The target is a cupin type-2 domain-containing protein from Burkholderiales.

Target sequence: MKRTARVALATLIVAAASVAHAQGSGISRTEVLKQDVSVPGRQAVVARVEVPPHAVLGWHTHFGDEISYVTTGDLTLMVAGRPQQTVHAGGAFVVPAGIAHSVRNDGTTPVELVTVHVVDKGKPLATPASAPVATQ

Starting minibinder sequence: GKIEIEEIKSDPKLLRFKYHEDDDYFYFFVFYDKKEKQLMIFLYDEDNNLLKMITFDLDKYPGVFDQVMEFVKENQ

Computed backbone of the complex, before any changes:
């Protein structure tokens, strides 16, 4: 990716987002691995994720399964069609491809997790989605 | 640069914008959820690498959606 395009976009988003960054806590994500797997057309994307206190990642989907492991803290997990749950440190969860989900940190200390996405190559890793319609 | 809007058929709250710089581009999703009081921005490069995920609390940043849309308008 060309540095000029990154700088131009970063400058304009920083103008809109710098107040939010200074006031808020963004979920930070550090990619550790992106590598083809044996399933044709699929790759594994592994990242370390930190969710600051009270931070929310809104509803979204992936073009493949997410398999995540919580290393620190207690993560509040919402998955369409399932009751809300808390995933404690040492716990893990799976979100199937195409299923909308959201996470948040309802606690007062950071939550850290390792996320593994086994997804279709060439598609966005995450796509924002509407909160699911409540099922009765 | 120039911005074009790409509709997402399955979700009318979800907008996708493509920002062109010569032969290169970024794209970003903007998802405005008034009920949840959130604005989400997911930023990608042309190789589909996820560069940034931002969720704004609209109670804290009530003008941020207008700022984003003004930026889009000024670059169409």
């Amino acid at each position: 990716m060309k540095r000029t395009a990154r700088v131009a976009l970063a400058t304009l988003i920083v103008a809109a987002a710098s107040v939010a960054h200074a006031q808020g806590s963004g979920i930070s994500r550090t990619e550790v691995l992106k590598q083809d797997v044996s399933v044709p057309g699929r790759q594994a994307v592994v990242a370390r994720v930190e969710v600051p206190p009270h931070a929310v990642l809104g509803w979204h989907t992936h073009f493949g399964d997410e398999i995540s492991y919580v290393t620190t803290g207690d993560l509040t997990l919402m998955v369409a069609g399932r009751p809300q749950q808390t995933v404690h440190a040492g716990g893990a969860f799976v979100v199937p491809a195409g299923i909308a989900h959201s996470v948040r940190n309802d606690g007062t200390t950071p939550v850290e997790l390792v996320t593994v996405h086994v997804v279709d190559k060439g598609k966005p890793l995450a796509t924002p989605a509407s909160a699911p319609v409540a099922t009765q | 640069g120039k911005i074009e809007i790409e509709e997402i058929k399955s979700d009318p709250k979800l907008l996708r914008f493509k920002y062109h710089e010569d032969d290169d581009y970024f794209y970003f999703f903007v998802f405005y959820d008034k009920k949840e009081k959130q604005l989400m921005i997911f930023l990608y490069d042309e190789d589909n690498n996820l560069l940034k995920m931002i969720t704004f609390d609209l109670d804290k940043y009530p003008g941020v959606f207008d700022q984003v849309m003004e930026f889009v308008k000024e670059n169409q």

All structures and changes in binding here are computational predictions, not measurements.

Problem 1. How does the starting design respond to N48V/I54V, in a loop and strand 5?

Solution. It ranks worse, so the starting design stays. Binder N48 hydrogen-bonds to the backbone of target G122, which a valine side chain cannot do, while I54 has no steady contact. Neither valine can be placed reliably, so blaming the lost bond is only an inference.

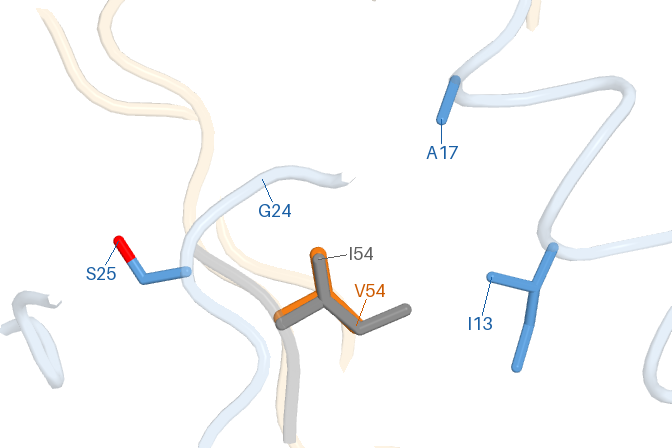
Binder mutation I54V, with the old side chain gray, the new one orange, and target I13, A17, G24 and S25 blue. Only one of the repeated predictions is pictured each time, with dashes for its possible hydrogen bonds; some don't hold up in repeat predictions, and the text doesn't count them.

Problem 2. What does F29S/F31L, replacing two aromatic rings in strand 3, do to predicted affinity?

Solution. It is expected to enhance affinity greatly, and both mutations are kept. Binder S29 retains target P128 but gives up P124, while L31 covers P128, A129 and S130 as F31 did. The binder shifts: its D33 gains a hydrogen bond to the target A131 backbone, its N48 meets P124, and its M53 leaves target R29. Smaller side chains may let it settle better against this loop, though neither mutation is tested alone.

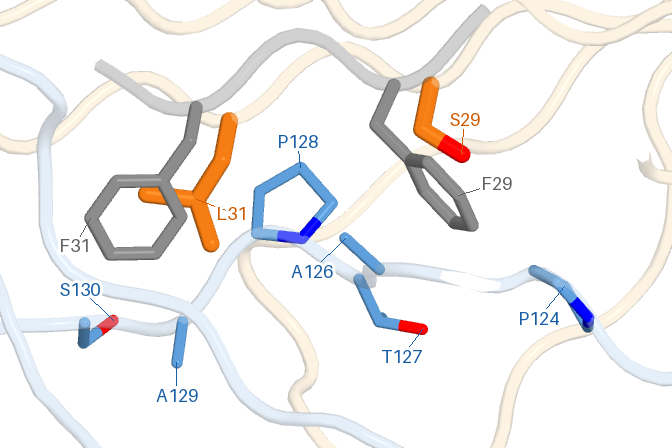
Binder mutations F29S/F31L beside target P124, P128, A129 and S130.

Problem 3. Where does F26L/M40N, in strands 3 and 4, rank against the best design so far?

Solution. It ranks better and is carried forward. Binder L26 rests against target R6 and L9, where F26 touched A8. N40 keeps methionine's contacts with target G58 and P128 and replaces packing against W59 with a hydrogen bond to its backbone. Binder E36 also reaches W59. An amide plausibly suits this exposed backbone, and leucine the helix, but their contributions cannot be separated.

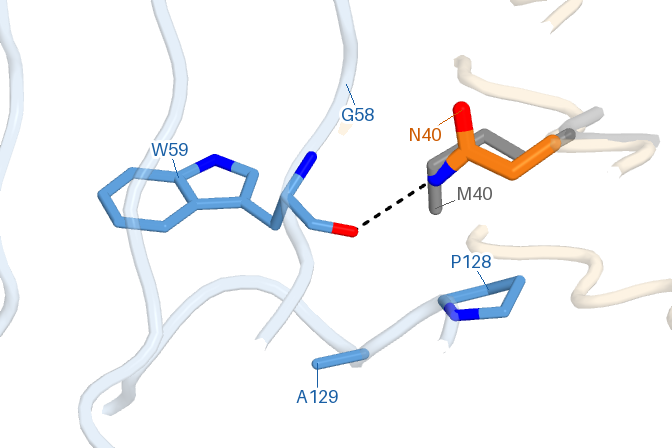
Binder mutation M40N with target G58, W59, P128 and A129.

Problem 4. Do the loop mutations K35I/E36D help?

Solution. The design is expected to be a weaker binder and is dropped. Binder I35 reaches target A131 and V133, where lysine had no steady partner. The shorter D36 hydrogen-bonds to target W59 but loses glutamate's packing against W59 and A131. Binder D33 and N40 also lose their bonds to the target backbone, which may outweigh the gains.

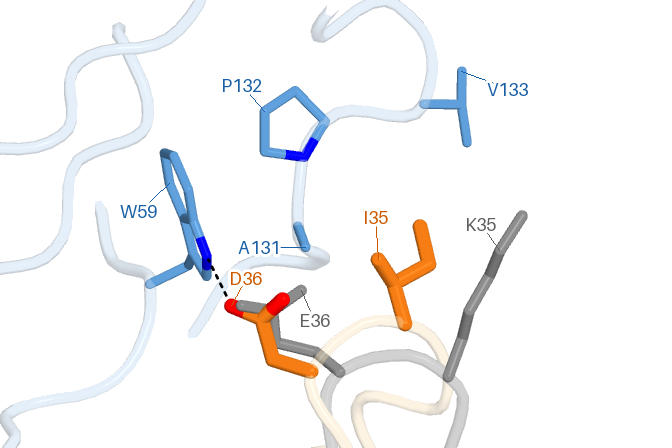
Binder mutations K35I/E36D near target W59, A131, P132 and V133.

Problem 5. What happens with F17Y/K35I, pairing a strand 2 mutation with that loop isoleucine?

Solution. This design ranks far worse and is discarded. Neither position holds a steady target contact before or after. Binder N40 loses its bond to the target W59 backbone, but the contacts do not explain so large a drop.

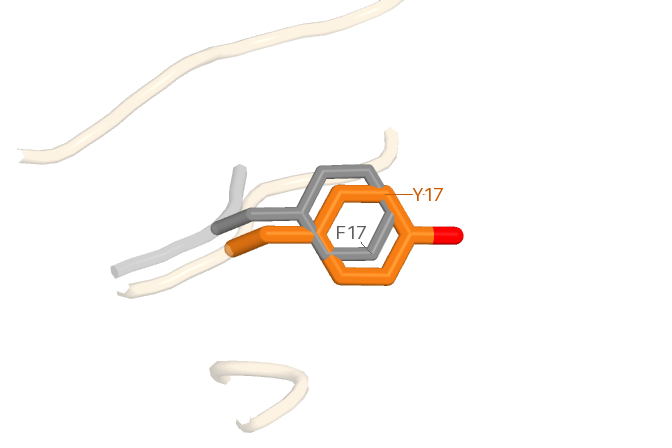
Binder mutation F17Y, with no target residue close enough to draw.

Problem 6. How does E36D/F56Y, in a loop and strand 5, fare?

Solution. It is expected to reduce affinity sharply, so neither mutation stays. Binder D36 still touches target A131 and trades packing against W59 for a hydrogen bond. Y56 keeps phenylalanine's contact with target A17 and adds A22. These contacts offer no clear cause, although both designs containing E36D lose ground.

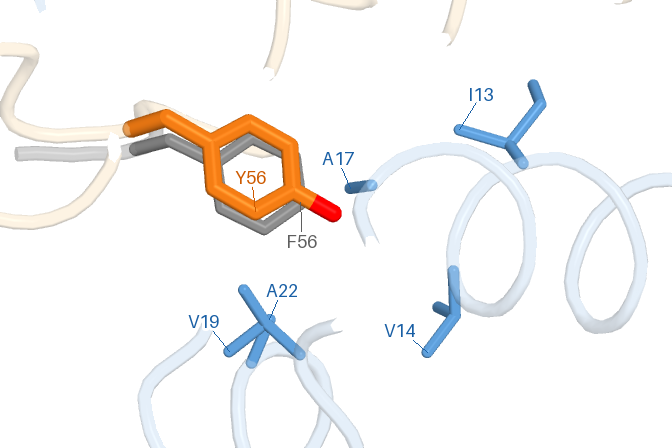
Binder mutation F56Y among target I13, V14, A17, V19 and A22.

Problem 7. Is L14V/F56Y, with a shorter loop side chain, predicted to bind more strongly?

Solution. No, it is expected to be a weaker binder and is set aside. Binder V14 keeps leucine's contact with target P128, but Y56 only grazes target V14, A17, H21 and G24, where F56 sat against A17. Binder E36 and N40 also lose their holds on target W59. New hydrogen bonds from binder D11 to target S130 apparently do not compensate.

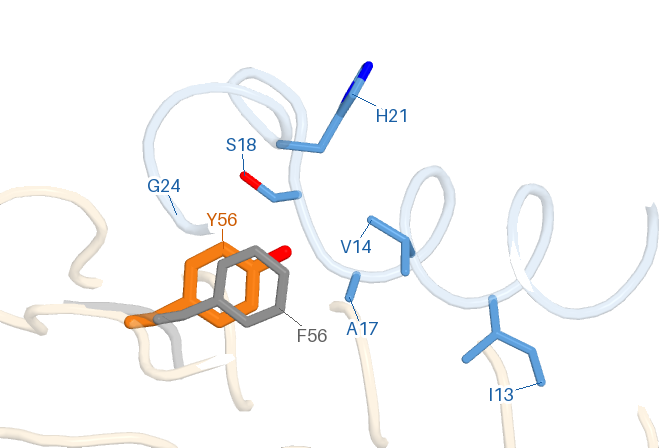
Binder mutation F56Y near target V14, A17, H21 and G24.

Problem 8. What comes of the conservative pair L43I/E70D, in strand 4 and the helix?

Solution. It ranks worse, leaving the best design so far unchanged. Binder position 43 touches target A10 either way, and position 70 has no steady contact. The binder moves, however, rearranging its contacts along the target helix and separating its L14 from target P128. Isoleucine's branching near the backbone might cause the shift, but E70D cannot be excluded.

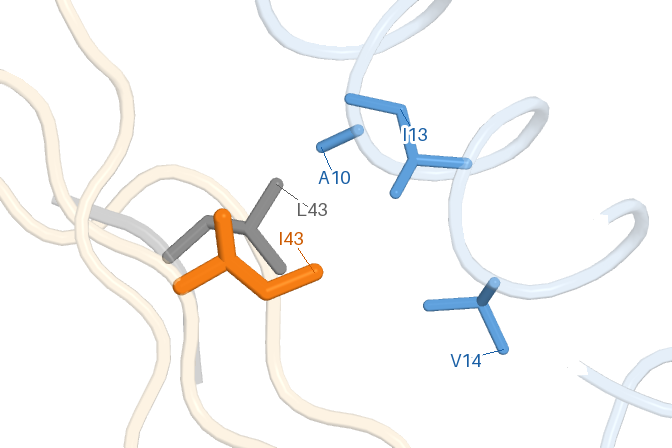
Binder mutation L43I beside target A10, I13 and V14.

Problem 9. Does L14M/Q38Y, in a loop and strand 4, change the ranking?

Solution. Yes, it ranks worse and is not kept. Binder M14 stays on target P128. Where Q38 only brushed the target, Y38 lies against W59 and hydrogen-bonds to the A129 and A131 backbones. Meanwhile binder E36 loses W59 and binder Q67 loses target A16. Tyrosine may be displacing a useful neighbor, so added contacts need not mean a net gain.

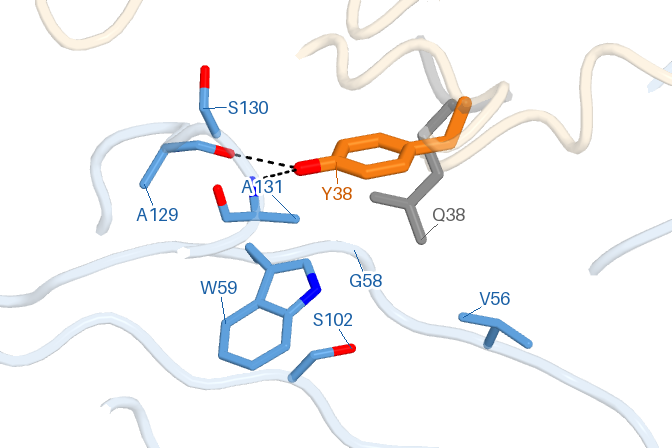
Binder mutation Q38Y with target G58, W59, A129 and A131.

Problem 10. What is the effect of L26T/L31A, shrinking two leucines in strand 3?

Solution. The design is expected to be a much weaker binder, so both leucines stay. Binder T26 keeps target L9 but loses R6, and A31 keeps P128 but loses A129. The bond from binder N40 to target W59 also goes. Either new side chain, or both, may be too small to cover the surface that leucine reaches.

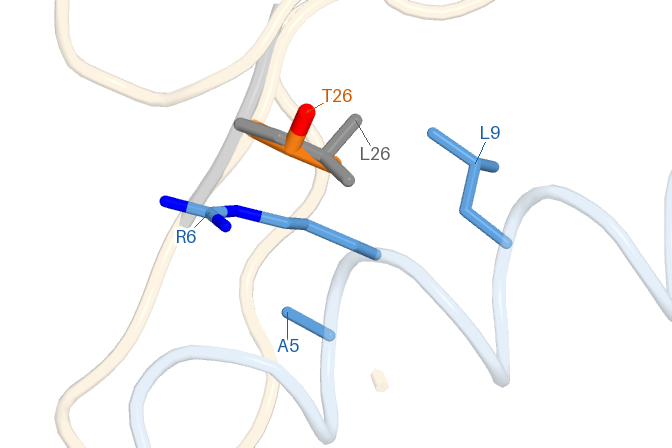
Binder mutation L26T beside target A5, R6 and L9.

Problem 11. How does S29M/F56V, in strands 3 and 5, compare with the best design so far?

Solution. It ranks about the same and is not adopted. Binder M29 adds target T127 to serine's contact with P128, while V56 touches A20 instead of A17. Binder L14, V64 and Q67 lose contacts as P12 and Q38 gain them, so the changes may cancel.

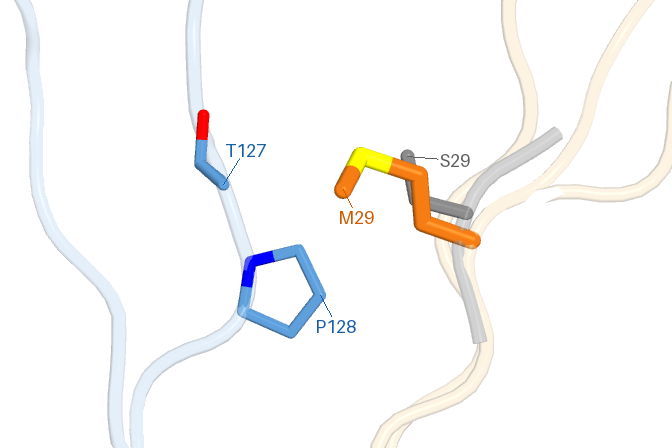
Binder mutation S29M next to target T127 and P128.

Problem 12. What follows from Y32N/K52D, also in strands 3 and 5?

Solution. The pair is expected to enhance affinity, giving a new best design so far. Neither original residue touches the target steadily; nor does N32, and D52 only skims target I27. Elsewhere, binder Q38 gains target G58 and binder T55 gains target V56. The benefit may be indirect, through strand positioning or altered charge, but the contacts do not settle it.

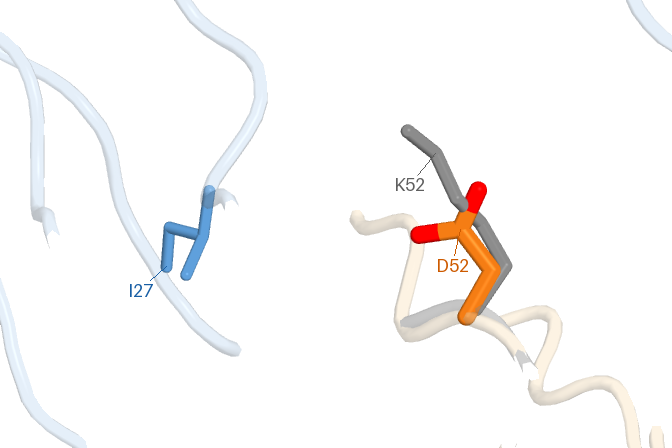
Binder mutation K52D near target I27.

Problem 13. Does Y19F/D24E, in strands 2 and 3, alter predicted binding?

Solution. Affinity is expected to stay about level, and the mutations are left behind. Binder position 19 moves from target A5 to L9, while E24 loses aspartate's contact with target K2. A new hydrogen bond from binder D11 to target S130 may help offset that loss.

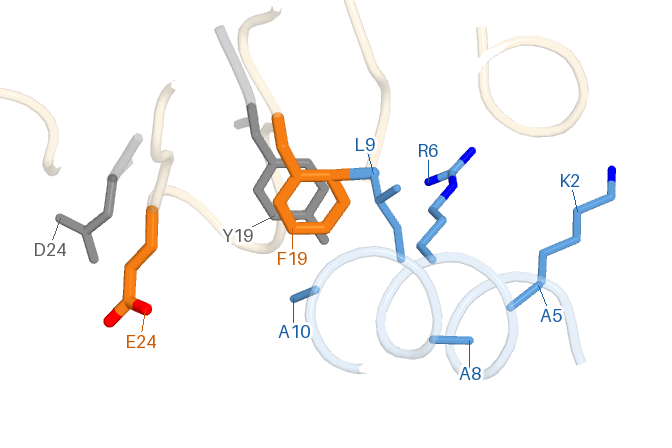
Binder mutations Y19F/D24E with target K2, A5, R6 and L9.

Problem 14. Where does S29L/Y44A, in strands 3 and 4, rank?

Solution. It ranks worse and is dropped. Binder Y44 lies against target P124 and hydrogen-bonds to the A126 backbone, and alanine does neither. L29 keeps target P128 and adds P124 but has no polar group to replace the bond. Losing tyrosine is the likelier cause, though it is not isolated.

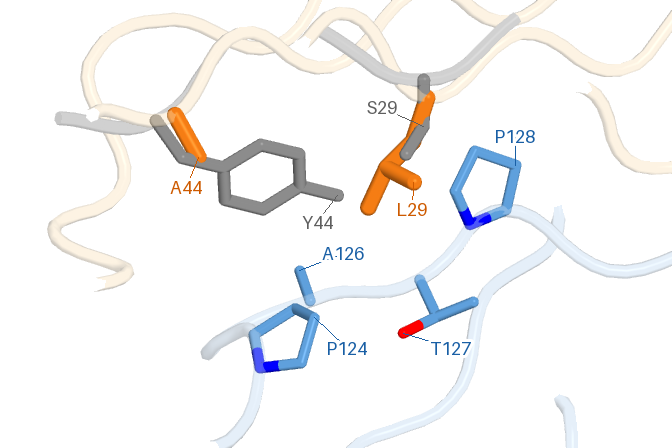
Binder mutations S29L/Y44A beside target P124, A126, T127 and P128.

Problem 15. What does N40W/N49Y, placing aromatic rings in strand 4 and a loop, do?

Solution. It is expected to reduce affinity greatly, so both asparagines remain. Binder N40 fits against target G58 and P128, and N49 hydrogen-bonds to target K34. The prediction leaves both replacements' positions uncertain, so crowding by tryptophan is plausible but unconfirmed.

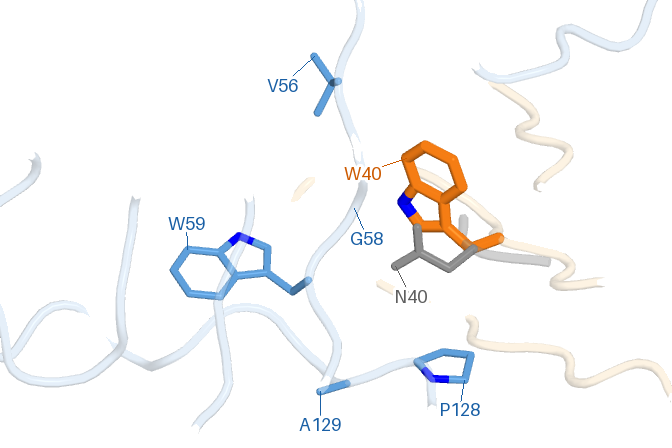
Binder mutation N40W near target V56, G58, W59 and P128.

Problem 16. How does N49D/F56Y, in a loop and strand 5, turn out?

Solution. It ranks roughly level with the best design so far, which stays. Binder D49 turns the hydrogen bond with target K34 into a salt bridge. Y56 only brushes target V14 and A17, where F56 rested on A17. Charge pairing may offset looser packing, or both effects may be small.

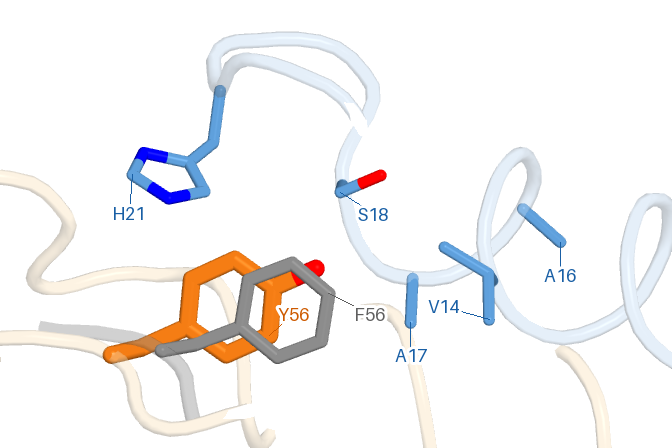
Binder mutation F56Y alongside target V14, A17 and H21.

The best design overall carries F26L/F29S/F31L/Y32N/M40N/K52D. It ranks far better than the start, and its interface is predicted with confidence.

Final sequence: GKIEIEEIKSDPKLLRFKYHEDDDYLYFSVLNDKKEKQLNIFLYDEDNNLLDMITFDLDKYPGVFDQVMEFVKENQ

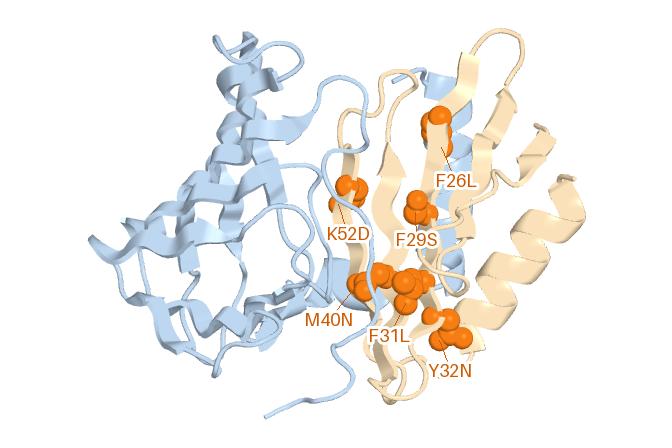
The final complex, with the target pale blue, the binder pale orange, and side chains that differ from the start as orange spheres.

The predictions favor a binder that covers the target loop from G122 to A131 and the stretch from V56 to H60. Binder F42 spans both, though it is never varied. Around target P128, the favored combination is serine at binder position 29, leucine at 31 and asparagine at 40, with methionine tolerated at 29 alongside F56V. Binder D33, Y44 and N48 supply polar groups for the target backbone, while E36 and Q38 engage W59. In the final complex Q38, rather than N40, bonds to that residue's backbone. Asparagine or aspartate at binder position 49 can partner target K34.

Along the target's N-terminal helix, the predictions favor nonpolar binder side chains such as L26, L43 and F56. They disfavor designs that shrink 26 and 31 together, put large rings at 40 and 49, shorten E36, place tyrosine at 38, or remove the hydrogen-bonding groups at 44 or 48. Each of these cautions rests on paired mutations, so it applies most firmly to the combinations tried.